The target is the UPF0235 protein EF812_04715 from Methanosarcinales, and the binder is a nanobody (VHH).

Target sequence: MSLSNALHTIHDGVCIDVDVNAGAKFFQIQGYNQWRKRIEVRVSSVPQKGLANKELMVEFSTLFNVPLQKISICSGSTASKKSIKIHNISIDKVLRIVEDILHDG

Starting nanobody: EVQLVESGGGVVQPGRSLRLSCAASGFTFRLFPMHWVRQAPGKGLEWIGNIRISGSTNYNPSLKSLVTISRDDSTNTLYLQMNSLRAEDTAIYYCARTRPKGEELSYWGKGTLVTVSS

The site on the target combines a loop running from A24 to F27, strand residues including Q28 and R42, and helical surfaces bearing E55, E59, T62, L63, I97, D100 and I101, with D104 and G105 at the end of the chain. Residues are numbered sequentially along each chain, without an antibody numbering scheme. All structures and binding outcomes here are computational estimates, and none has been measured. Each candidate is made from, and compared with, the best design so far, called the parent.

## Candidate 1: E103→F

In the starting nanobody, E103 of CDR3 lies against target K25 and F26 and hydrogen-bonds to the K25 backbone. Replacing it with phenylalanine gives a large predicted loss. The complex can no longer be modelled with confidence, possibly because the ring supplies neither the charge nor the hydrogen-bond acceptors of glutamate.

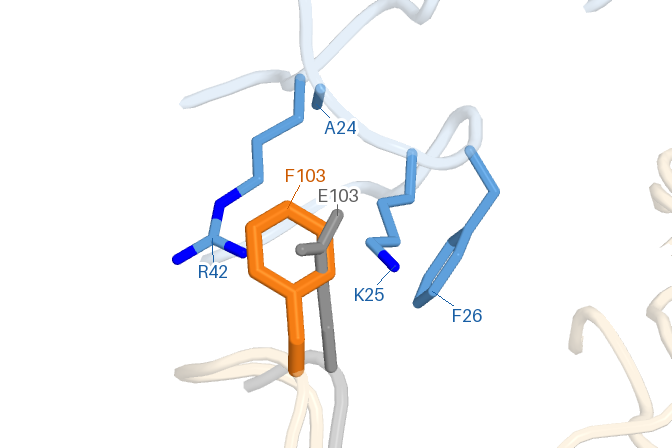
E103→F beside target A24, K25, F26 and R42, with the old side chain in gray, the new one in orange and target residues in blue. These views use one predicted model apiece and draw its polar contacts as dashes; the discussion ignores those that don't recur across predictions.

## Candidate 2: F32→Y/T98→P

Binder F32 in CDR1 rests on target I101, and binder T98 in CDR3 on target F26. With tyrosine and proline in their places, the candidate ranks far worse and has no reliable placement on the target. The added hydroxyl may be hard to bury, or proline may distort CDR3, but the two effects cannot be separated.

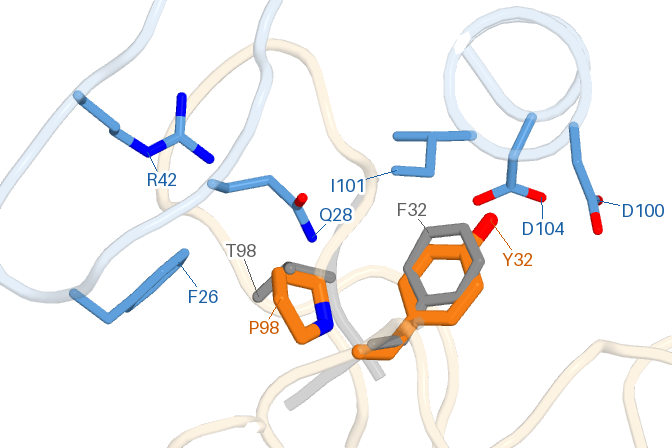
F32→Y/T98→P with target F26, Q28, R42, D100, I101 and D104.

## Candidate 3: R97→K

Binder R97, at the base of CDR3, forms a salt bridge with target D104. Lysine here is computed to be strongly unfavorable, and the binding arrangement becomes uncertain. Positive charge alone seems insufficient: the reach and multiple hydrogen-bond donors of arginine probably matter too.

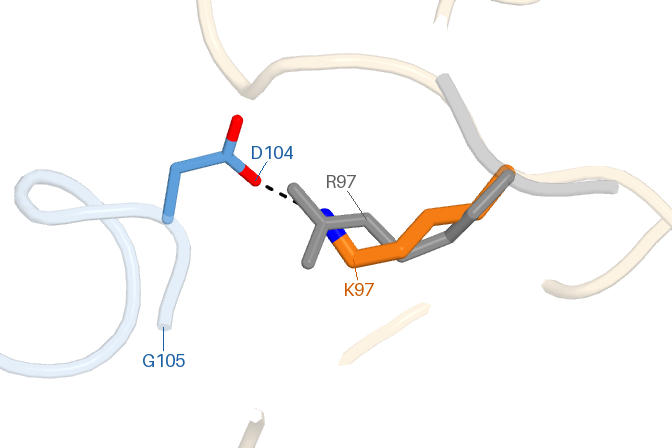
R97→K next to target D104 and G105.

## Candidate 4: G102→S

The backbone of binder G102 in CDR3 hydrogen-bonds to target R42. Serine brings a predicted gain, and this candidate becomes the parent. The backbone bond persists and serine adds no contact, so its contacts do not explain the gain. One possibility is that serine, being less flexible than glycine, steadies the loop.

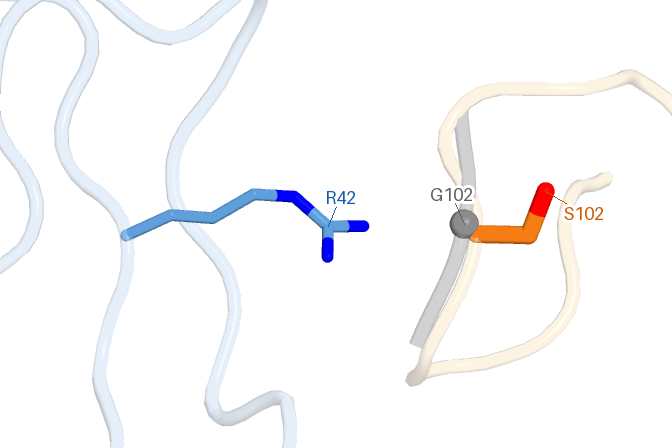
G102→S with target R42.

## Candidate 5: R52→H/I53→Q

In the parent's CDR2, R52 hydrogen-bonds to target S44 and forms salt bridges with E55 and E59, while binder I53 sits against target F27, T62 and L63. The histidine and glutamine pair underperforms by a wide margin in silico, yielding no dependable model of the complex. Histidine is shorter than arginine and mostly neutral, and glutamine puts an amide at a largely nonpolar patch. Either edit could be responsible.

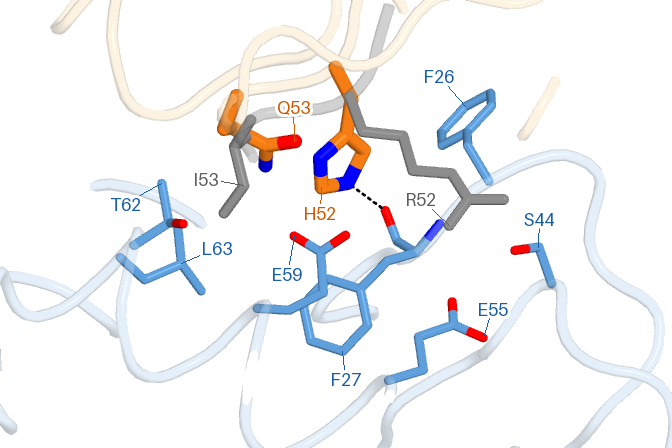
R52→H/I53→Q among target F27, S44, E55, E59, T62 and L63.

## Candidate 6: S56→I/T98→A

Binder S56 in CDR2 has no persistent contact with the target, and binder T98 touches target F26. With isoleucine and alanine, respectively, the candidate ranks better, and both edits are carried forward.

Binder I56 only grazes target E59, while A98 keeps the contact with F26. Elsewhere, binder R99 gains packing against target D104, binder F27 loses it with target G105, and binder F32 loses it with both. The threonine hydroxyl appears dispensable, but neither edit can be credited alone.

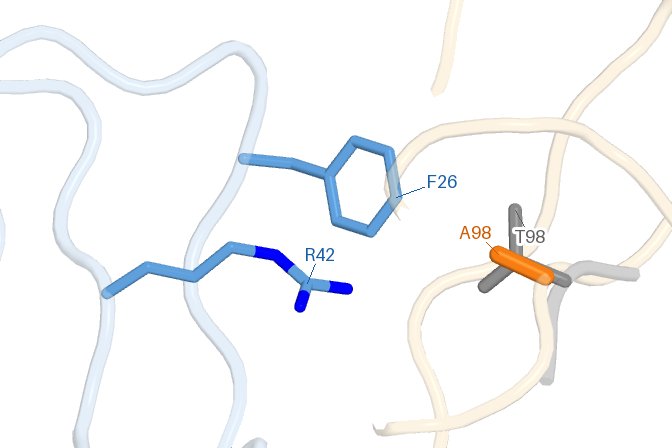
T98→A with target F26 and R42.

## Candidate 7: E103→Y

In the current parent, E103 contacts target A24, K25, F26 and R42 and hydrogen-bonds to the K25 backbone. The tyrosine variant is predicted to bind much more weakly. Y103 retains all these contacts, but binder L31 loses its backbone hydrogen bond to target Q28, and binder R99 its packing on target D104. Together with the phenylalanine result, this suggests that the position needs negative charge, tolerates a bulky ring poorly, or both.

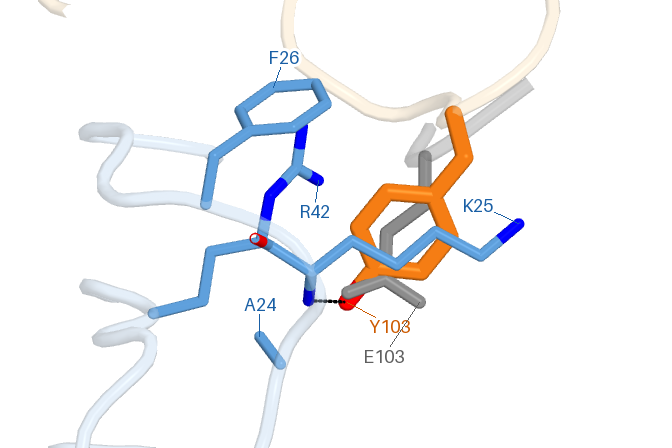
E103→Y beside target A24, K25, F26 and R42.

## Candidate 8: S54→M

Binder S54 in CDR2 hydrogen-bonds to target E59. Methionine produces a large predicted loss, with no trustworthy binding geometry. Its long side chain has no hydroxyl and may not fit between CDR2 and the target helix.

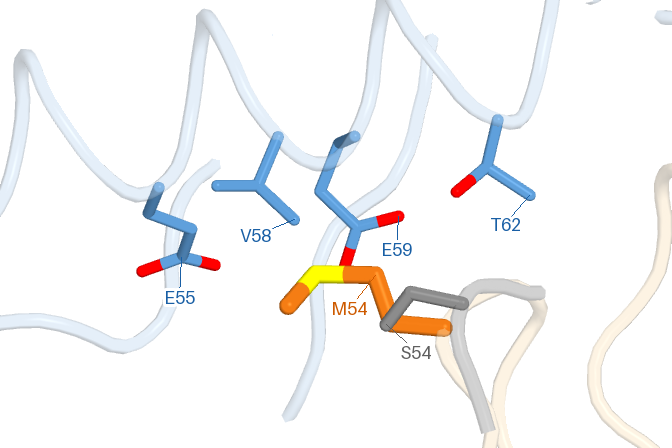
S54→M near target E55, V58, E59 and T62.

## Candidate 9: P100→L

Binder P100 in CDR3 nestles against target I101, L102 and D104, and its backbone hydrogen-bonds to target R42. Leucine ranks far worse.

The new residue instead touches target Q28, Q30, L102 and G105, and trades the R42 bond for a backbone bond to G105. CDR1 contacts also shift: binder F27 and T28 engage target D104, T28 releases target D100, and binder L31 loses its links to target Q28 and I97. The compact, rigid proline probably helps set how both loops meet the target.

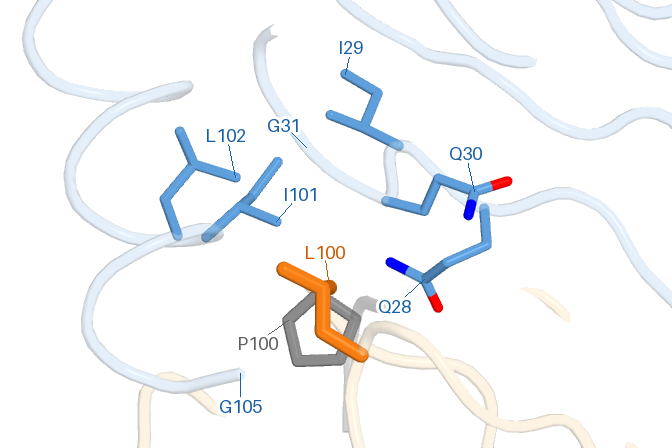
P100→L among target Q28, Q30, I101, L102 and G105.

## Candidate 10: R99→N

Binder R99 in CDR3 lies along target D104 and forms a salt bridge with it. The change to asparagine is computed to be highly unfavorable. N99 makes only marginal contact with target R42 and D104, and neighboring binder P100 exchanges target L102 for Q28, among other shifts. A short, neutral amide apparently cannot replace the charge pair.

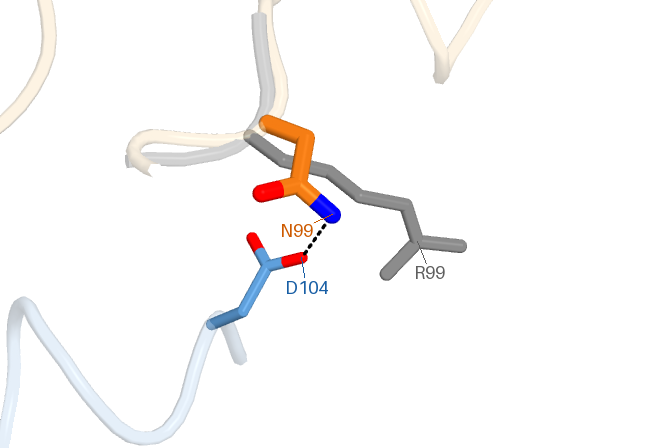
R99→N with target D104.

## Candidate 11: E103→D

This edit shortens binder E103, which touches target A24, K25, F26 and R42, by one methylene group. The candidate ranks about level with the parent, which is retained. D103 keeps the hydrogen bond to the K25 backbone and all the packing except that on A24, and adds a salt bridge with R42. Since either acid serves and both aromatics fare badly, the carboxylate seems more important than its exact reach.

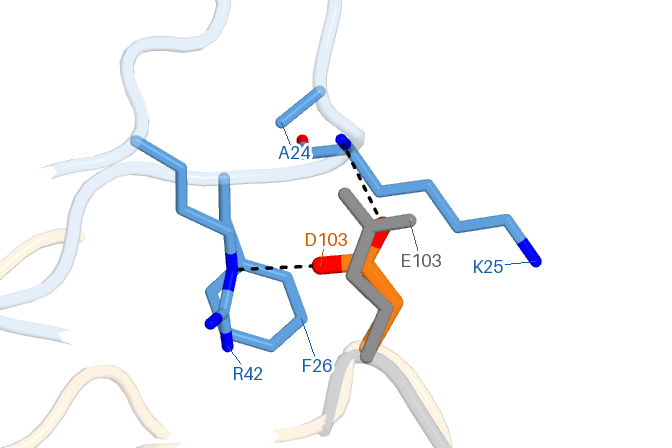
E103→D beside target A24, K25, F26 and R42.

## Candidate 12: F32→G/R97→S

These edits remove the binder F32 ring that rests on target I101 and the binder R97 charge that pairs with target D104. The result is a large predicted loss, and the nanobody cannot be placed with confidence. The lysine variant has already shown position 97 to be sensitive, but the share due to each edit here is unknown.

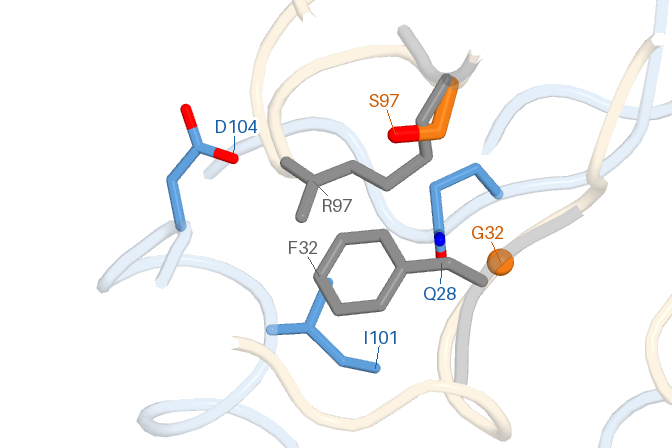
F32→G/R97→S laid onto the parent's pose, with target Q28, I101 and D104.

## Candidate 13: R30→Y

Binder R30 in CDR1 donates a hydrogen bond to the backbone of target L63. Tyrosine greatly underperforms in silico. It lacks that bond and merely brushes target L63 and I97, while binder L31, R52 and A98 lose packing on target I97, E59 and F26, respectively. The long, flexible arginine may secure this edge of the interface in a way a stiff ring cannot.

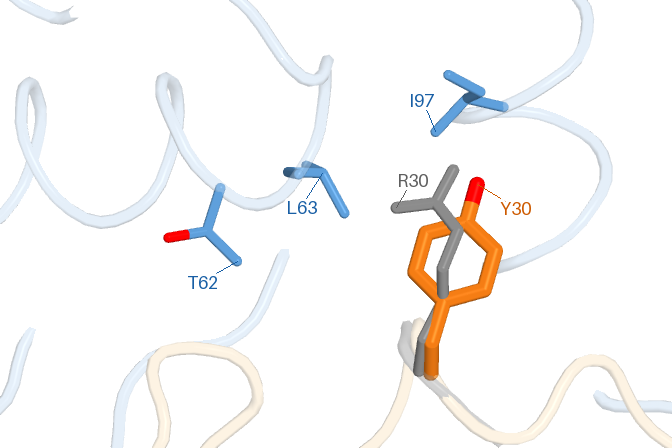
R30→Y near target T62, L63 and I97.

## Candidate 14: F32→L

Here binder F32, which contacts target I101, is edited alone. The leucine variant is predicted to bind far more weakly. L32 only skims target Q28 and I101, and other losses include the packing of binder P100 on I101. Hydrophobicity alone appears inadequate, and the broad phenyl ring may be needed to fill this space.

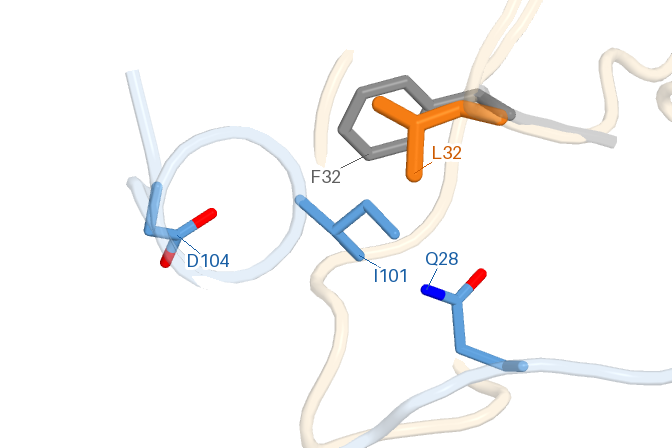
F32→L with target Q28, I101 and D104.

## Candidate 15: S102→L

Binder S102 hydrogen-bonds to target R42 through its backbone. With leucine in its place, the candidate ranks worse. That bond survives, but binder L31 loses its bond to target Q28, and binder P100 and Y107 lose packing on target L102 and D104, respectively. Serine outranks both glycine and leucine, suggesting that a small polar side chain best supports the loop's shape.

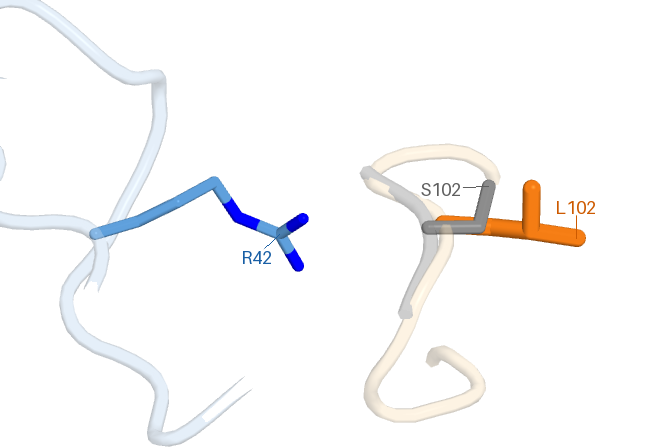
S102→L with target R42.

## Candidate 16: P100→I

Isoleucine replaces binder P100, which touches target I101, L102 and D104 and makes a backbone bond to R42. The predicted loss is large. I100 keeps the R42 bond but, like leucine, contacts target Q28, Q30, L102 and G105, and binder T28 and L31 again lose contacts. Preserving that bond is thus not enough, which supports a role for the shape of proline itself.

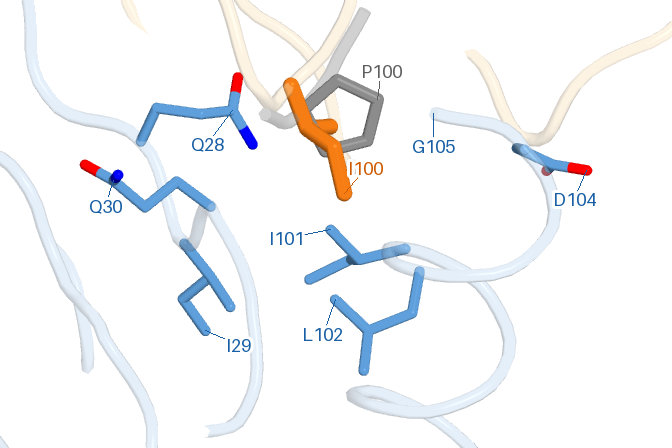
P100→I among target Q28, Q30, I101, L102, D104 and G105.

## Candidate 17: S54→T

This edit adds a methyl group to binder S54, the hydrogen-bond partner of target E59. The candidate is predicted to bind more tightly and becomes the parent. T54 lies against target E59 and T62 without the earlier hydrogen bond, while binder L31 loses its bond to target Q28 and binder R52 its packing on E59. A small branched side chain probably fits the helix surface more snugly than serine, where methionine would be too long.

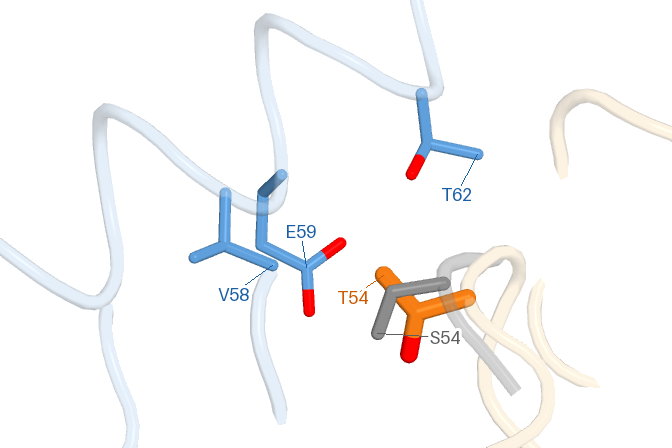
S54→T near target V58, E59 and T62.

## The best design and what the predictions favor

Candidate 17 is the best overall. It carries S54→T/S56→I/T98→A/G102→S, ranks far better than the starting nanobody and has a confidently predicted interface.

Final nanobody: EVQLVESGGGVVQPGRSLRLSCAASGFTFRLFPMHWVRQAPGKGLEWIGNIRITGITNYNPSLKSLVTISRDDSTNTLYLQMNSLRAEDTAIYYCARARPKSEELSYWGKGTLVTVSS

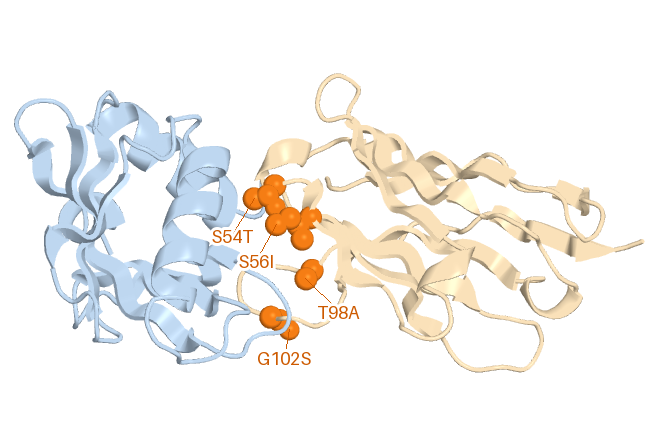
The whole final complex, with the target in pale blue, the binder in pale orange and side chains that differ from the start as orange spheres.

The predictions favor a binder that complements the target's charged patches. Arginines at binder positions 97 and 99 pair with target D104, supported by binder Y107, and binder R52 meets target E55 and E59. An acid at binder position 103, either glutamate or aspartate, suits the target's K25 backbone and nearby R42.

They also favor close shape matching. Binder F32 and P100 cover target I101 together with L31, and binder R30 reaches the backbone of target L63. Binder P33 and H35 contact target F26, and binder I53 contacts target T62 and L63, although no candidate tests these three individually. Small side chains bearing a hydroxyl are preferred at two binder positions, threonine at 54 and serine at 102, while I56 and A98 are supported only as a pair.

The binder edits predicted to be best avoided are aromatic rings at 103, tyrosine at 30, long hydrophobic side chains at 54 or 102, branched aliphatic residues in place of P100, and a short neutral residue at 99. Even the conservative R97→K and F32→L are computed to be strongly unfavorable, so at those positions the predictions call for the side chain's shape as well as its chemical class.